Client: A proline, the first of two in a row, marks a patch of loops on my target, a DapH/DapD/GlmU-related protein from Micrococcaceae. What does a nanobody need there?

The target sequence is: MYEKPIVIGSRAWLGTRVIVLPGAVLGNDVIVGSGSVVTKSLPPEGIYAGSPARLIRQRISLDSPVAER

The starting nanobody is: QVQLQESGGGLVQAGGSLKLSCTASGLPSNFLSMGWFRQIARKKREFVASIWWDVGSTNYLDSVKGRFIISRDDAKNTLYLQMNSLKPEDTAVYYCAASSSAGLLRSVSEVAYWGQGTQVTVSS

Predicted structure:
């Protein structure tokens, strides 16, 4: 049996009872809704939910100064 | 040994199109994204476009959005940049880049591997 590590990026927010399958990479700054099942890697800076988890919407990076003029 | 080889640069009239290619070899199994950066003469390299390899989600510099289309061919380990409606200000050396960062590839600090660059010149 080949082991595939799970990688969870910086500033990831996972709700309660989220299931992450082996080999998934959660990108930086993702939000994953409670009860979701992550079956595939999640690109950074998105809000995901469901079973299987799917993109709900893109988010603005927490490190980004989006209000800067 | 990681190698990124760009091709497809050249001279084109304003309003014209070019398609850049970047063939990758030797990328580590943990690489996550590839993209294009460009260097306008005497300036620092700036982000142009990136793609999260497995899923294909894309991100673009605002000034090229709608004109440039990044894509990839996983079977050929090749990254593309279709550049349409080219303007003289798009003149630059374009670099292929690859990253193993879990962050969105949009700054030079995220880049692990660079290509040698290909010149794109847009004449008025």

Consultant: Every structure and binding outcome here is a computational estimate, with no measurement behind it. Numbering runs sequentially along each chain, without an antibody scheme, and each round builds on the best design so far and is compared with it.

Client: Take S57Y/L104S, in CDR2 and CDR3. The starting design has no reliable pose, so neither old residue has known contacts.

Consultant: The pair is predicted to stabilize the complex and is carried forward. Tyr57 rests against the target's Pro43 and Pro44, while Ser104 grazes Pro44 and Glu45. Aromatic rings pair well with prolines, a plausible reason, though the two mutations can't be separated.

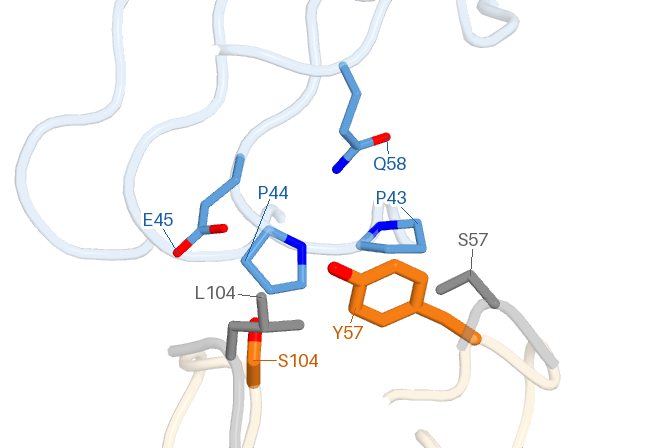
S57Y/L104S near the target's Pro43, Pro44 and Glu45, with old side chains gray, new ones orange and target residues blue. Dashes in these pictures mark polar contacts in a single prediction; some don't hold up in repeat predictions, and the text doesn't count them.

Client: What about S104R, where the serine only grazes Pro44 and Glu45?

Consultant: Predicted affinity is essentially unchanged, so serine stays. Arg104 lies against both residues and forms a salt bridge with Glu45. The cost of shedding water and immobilizing a long side chain may cancel that gain.

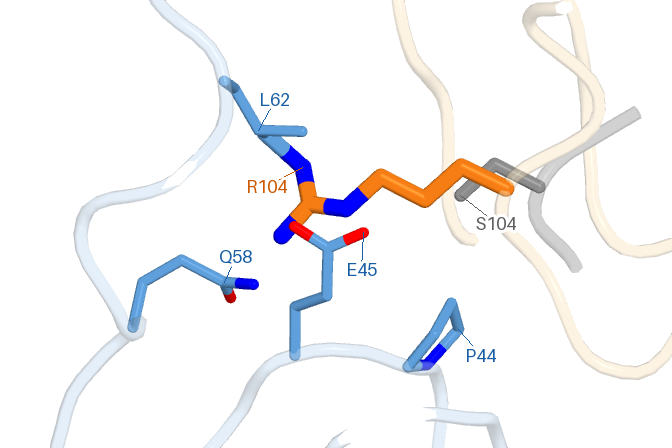
S104R beside the target's Pro44 and Glu45.

Client: And W52V/A102S? In CDR2, Trp52 covers the target's Gly27, Pro43 and Pro44. In CDR3, Ala102 sits on Gly27 and makes a backbone-to-backbone hydrogen bond with the target's Asn28.

Consultant: The calculation strongly disfavors the pair, and no reliable pose remains. Valine offers much less surface than tryptophan, and serine adds a hydroxyl at a close contact. Either could be responsible.

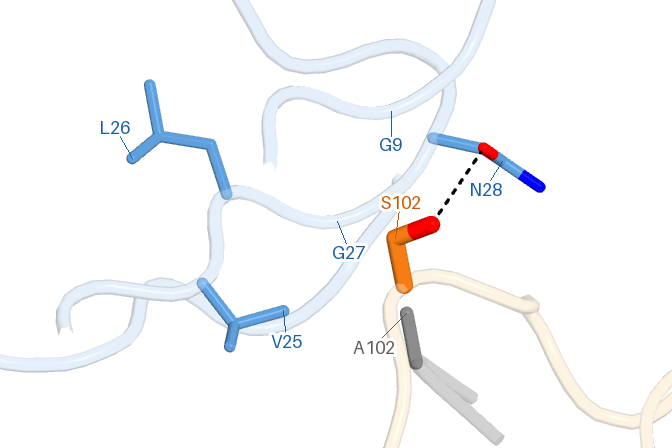
A102S near the target's Gly27 and Asn28.

Client: Y57H replaces the tyrosine resting on both prolines.

Consultant: The modelled interaction holds about steady, and tyrosine is kept. His57 retains Pro43 but loses Pro44, suggesting that a flat ring against Pro43 supplies most of this position's contribution.

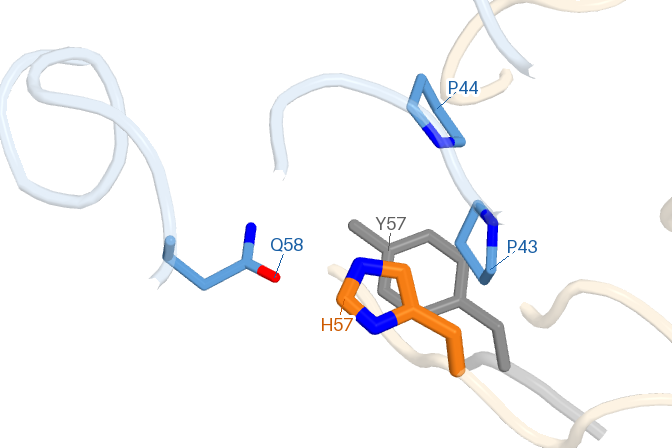
Y57H beside the target's Pro43 and Pro44.

Client: In CDR1, Leu32 leans on the target's Val25. What does L32V do?

Consultant: It is expected to enhance affinity, and joins the best design so far. Val32 still meets Val25, but the pose shifts: Trp52 gains the target's Ser41 and Leu42, and the binder's Asp54 hydrogen-bonds to Ser41. The shorter side chain probably lets CDR2 settle closer.

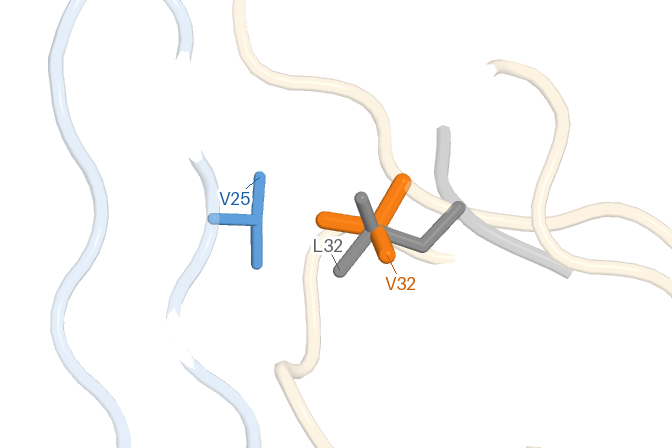
L32V beside the target's Val25.

Client: Y57Q/A102V changes both the ring on the prolines and the alanine at Gly27 and Asn28.

Consultant: That is predicted to destabilize the complex severely, leaving no dependable pose. Glutamine lacks a ring, and branched valine may crowd the target's backbone, but this round can't apportion the damage.

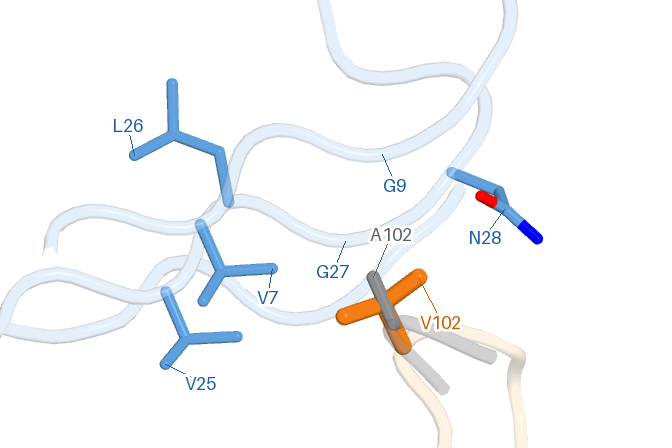
A102V near the target's Val25, Gly27 and Asn28.

Client: How about F31M/Y57K? The binder's Phe31 has no consistent target contact, while Tyr57 has its two prolines.

Consultant: The modelled interaction gets far weaker, with no trustworthy pose. Replacing a ring with a flexible, charged chain may spoil the proline contact, though Phe31 could also matter by supporting its own loop.

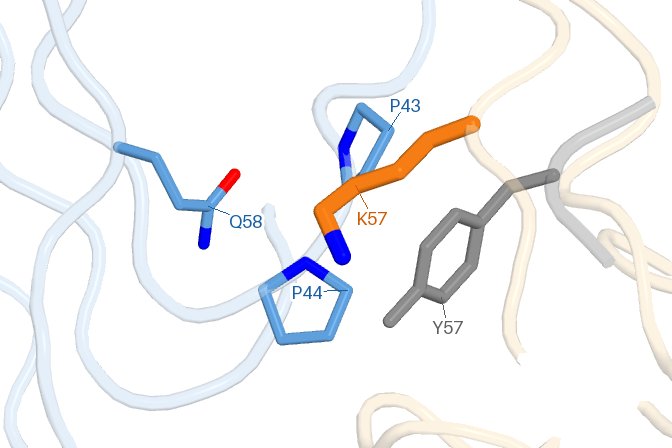
Y57K near the target's Pro43 and Pro44.

Client: Trp52 now spans the target's Val25, Gly27, Ser41, Leu42, Pro43 and Pro44. What happens with W52F?

Consultant: It is expected to hurt badly, and the binder can no longer be placed with confidence. This mutation stands alone, so aromatic character is apparently insufficient. Tryptophan's broad double ring seems necessary to bridge the two stretches of target chain.

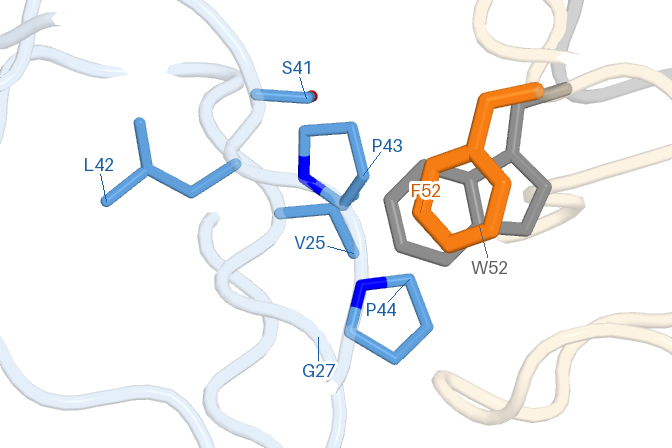
W52F among the target's Val25, Gly27, Ser41, Leu42, Pro43 and Pro44.

Client: V55I alters the CDR2 valine that touches the target's Ser41.

Consultant: The calculation strongly favors it, making this the best design so far. Ile55 keeps Ser41 and also reaches Pro43. Its extra carbon likely fills a gap, extending the nonpolar cover that Trp52 and Tyr57 give that proline.

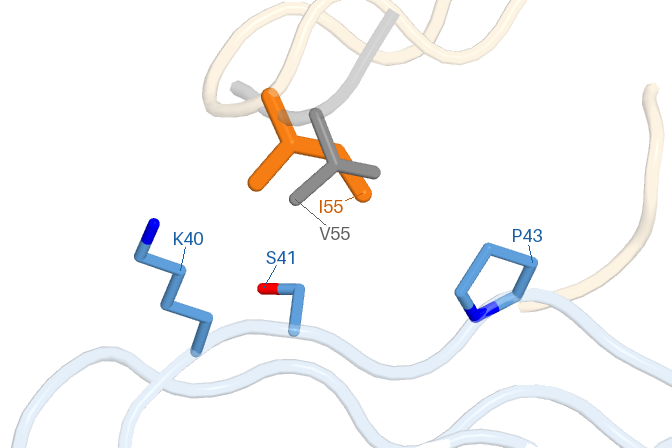
V55I near the target's Lys40, Ser41 and Pro43.

Client: Ser29 in CDR1 lies against the target's Tyr2. Does S29Q matter?

Consultant: Predicted affinity hardly moves, so serine remains. Gln29 contacts the target's Pro5 instead, apparently trading one peripheral contact for another of similar worth.

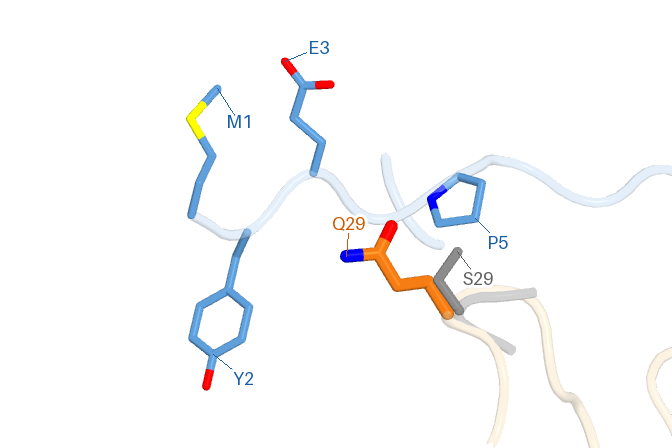
S29Q near the target's Tyr2 and Pro5.

Client: Consider A102L, at the alanine that sits on Gly27 and bonds to Asn28.

Consultant: Leucine is expected to reduce affinity. It keeps both contacts and adds the target's Gly9, but the pose moves: Val32 loses Val25, and Trp52 loses Ser41 and Leu42. The bulk probably levers the binder away from more valuable contacts.

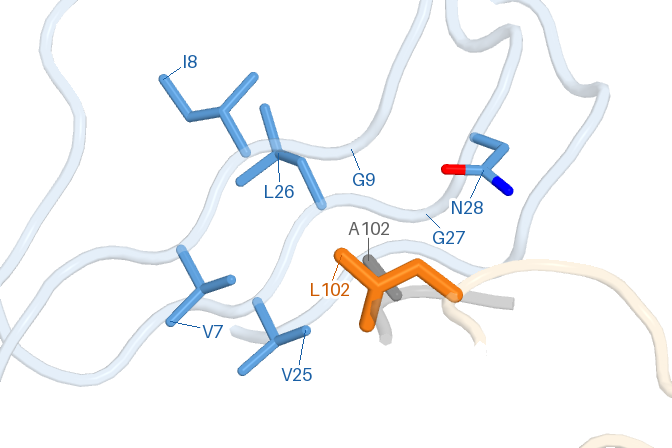
A102L near the target's Gly9, Gly27 and Asn28.

Client: And S100L, in CDR3, where serine just brushes the target's Val7?

Consultant: The calculation is indifferent, and the mutation isn't kept. Leu100 also just brushes Val7, so the added hydrophobic surface seems to find little to bury itself against.

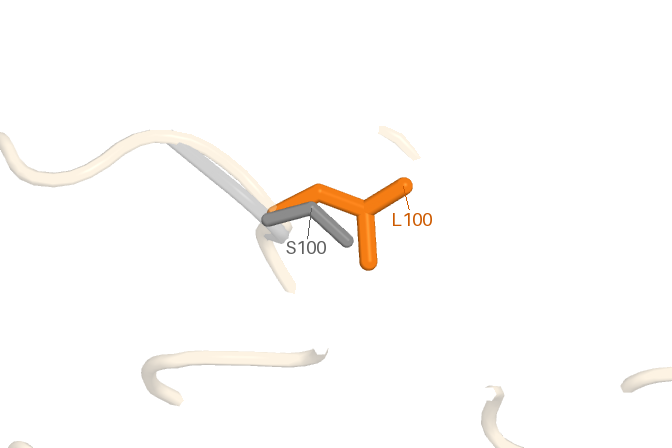
S100L, with no target residue near enough to be drawn.

Client: S29Q/S100L combines those changes at the serines by Tyr2 and Val7.

Consultant: Together they leave the modelled interaction much as it is, and both serines stay. Gln29 skims the target's Glu3, Lys4 and Pro5, and Leu100 skims Val7. Both positions appear too marginal to contribute much.

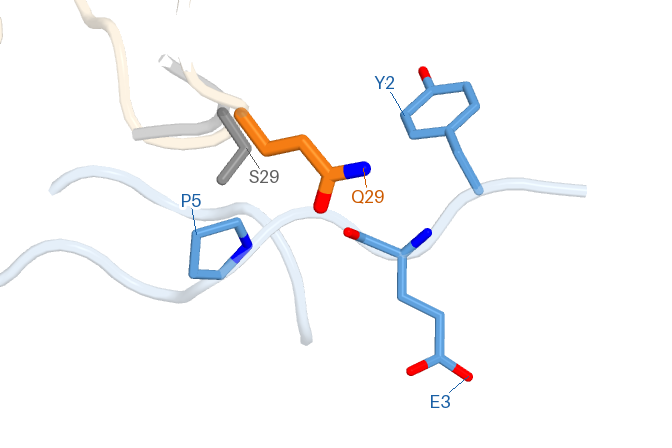
S29Q near the target's Tyr2, Glu3 and Pro5.

Client: What of I55K, replacing the isoleucine on Ser41 and Pro43?

Consultant: A large drop in affinity is predicted. Lys55 keeps Ser41, loses Pro43 and comes up against the target's Lys40. Repulsion between the positive charges probably compounds the loss of nonpolar contact.

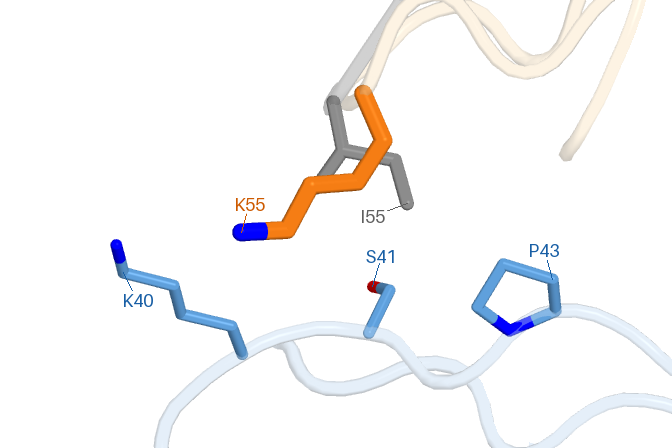
I55K near the target's Lys40, Ser41 and Pro43.

Client: V32T/A102G changes the valine touching Val25 and the alanine at Gly27 and Asn28.

Consultant: This pair is heavily disfavored by the calculation, which finds no convincing pose. Threonine puts a hydroxyl into a hydrophobic contact, while glycine removes a methyl group and loosens the backbone. Either or both may be to blame.

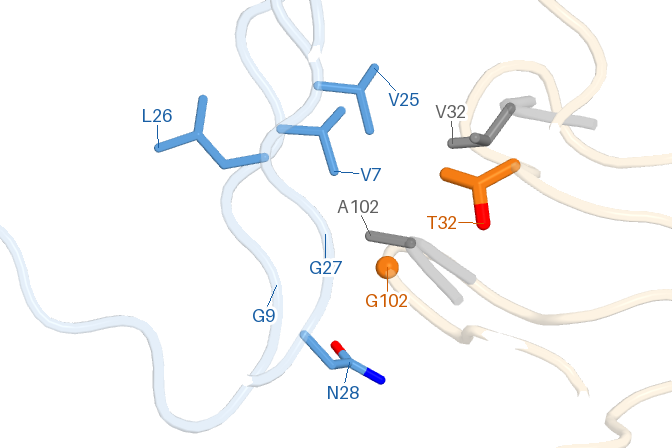
V32T/A102G near the target's Val25, Gly27 and Asn28.

Client: Ser104 makes only glancing contact with Pro44. How does S104F fare?

Consultant: It is predicted to destabilize the complex. Phe104 presses against Pro44 and Glu45, while Tyr57 loses Pro44. The rings may compete for space, although histidine at 57 gives up that contact at no evident cost, so the explanation is incomplete.

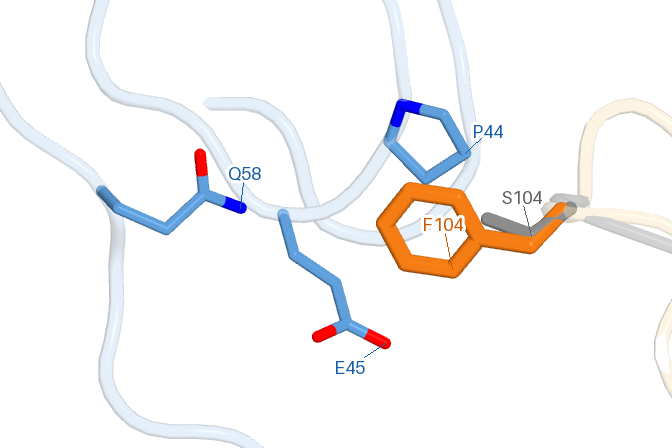
S104F beside the target's Pro44 and Glu45.

Client: Take I55V/G103S. Ile55 meets Ser41 and Pro43, and Gly103 in CDR3 lightly touches Asn28 and Pro44.

Consultant: The modelled interaction gets much weaker. Val55 loses Pro43, while Ser103 keeps the glycine's light contacts. Undoing V55I could account for the drop, given its large predicted benefit alone, so serine's own effect is uncertain.

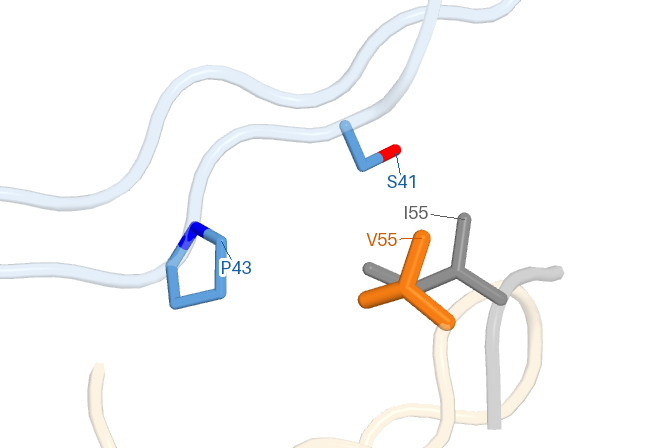
I55V near the target's Ser41 and Pro43.

Client: What does A102Y do to the alanine's contacts with Gly27 and Asn28?

Consultant: It is expected to reduce affinity sharply. The backbone bond to Asn28 survives, but Tyr102 leaves Gly27 for the target's Val7 and Val25. As with leucine, the pose shifts, pulling Val32 off Val25 and Trp52 off Ser41 and Leu42. The greater bulk likely explains the greater penalty.

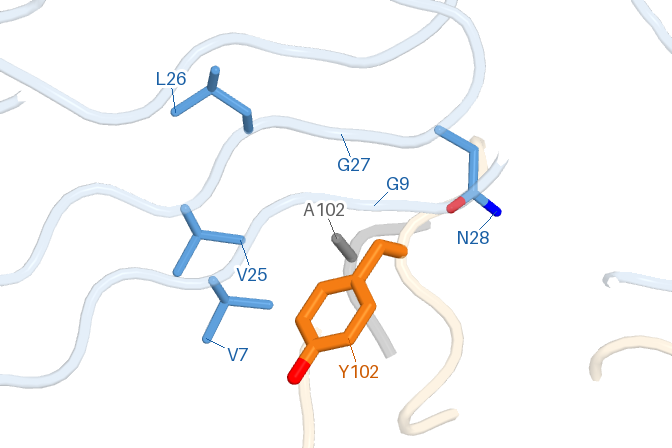
A102Y near the target's Val7, Val25, Gly27 and Asn28.

Client: And Y57I, at the tyrosine lying on Pro43 and Pro44?

Consultant: The calculation disfavors it by a wide margin. Ile57 scarcely reaches Pro43, and Trp52 loses Ser41. Since histidine is tolerated, a flat ring seems to matter more here than hydrophobicity.

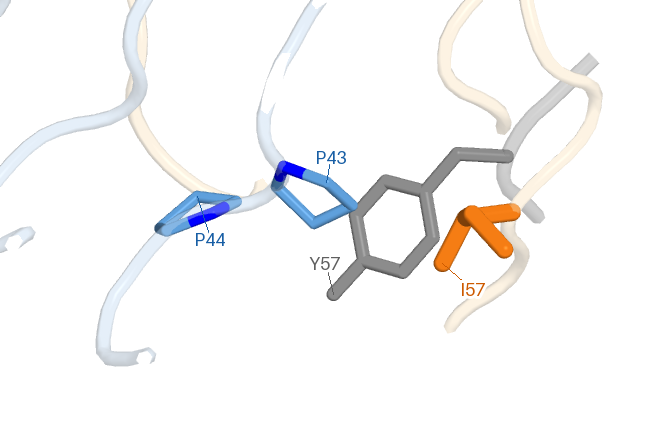
Y57I beside the target's Pro43 and Pro44.

Client: Which design is best overall?

Consultant: The one carrying L32V/V55I/S57Y/L104S. It is predicted to bind far better than the start, with moderate confidence in the modelled interface.

Its sequence is: QVQLQESGGGLVQAGGSLKLSCTASGLPSNFVSMGWFRQIARKKREFVASIWWDIGYTNYLDSVKGRFIISRDDAKNTLYLQMNSLKPEDTAVYYCAASSSAGSLRSVSEVAYWGQGTQVTVSS

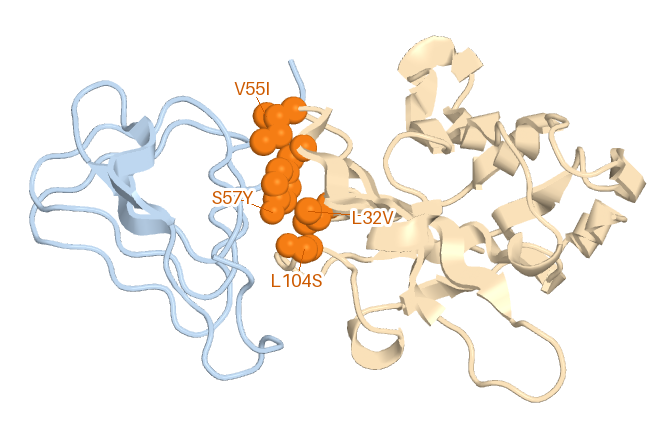
The whole final complex, with the target pale blue, the binder pale orange and side chains that differ from the start as orange spheres.

Client: So what does this target want from a binder?

Consultant: The predictions favor CDR2 closing around the target's Pro43: tryptophan at 52 reaching across to Val25 and Gly27, isoleucine at 55, and a flat ring, tyrosine or histidine, at 57. The binder's Asp54 adds a hydrogen bond to Ser41, though its worth is untested.

Nearby, they favor compact side chains: valine at 32 against the target's Val25, and alanine at 102 against Gly27, with its backbone bonded to Asn28. Binder positions 29 and 100 tolerate the changes tried, and 104 accepts serine or arginine.

They argue against shrinking Trp52, losing the ring at 57, placing a positive charge at 55 beside the target's Lys40, and adding bulk at 102 or phenylalanine at 104. In these models, a new contact is worth having only if the fit around Pro43 is preserved.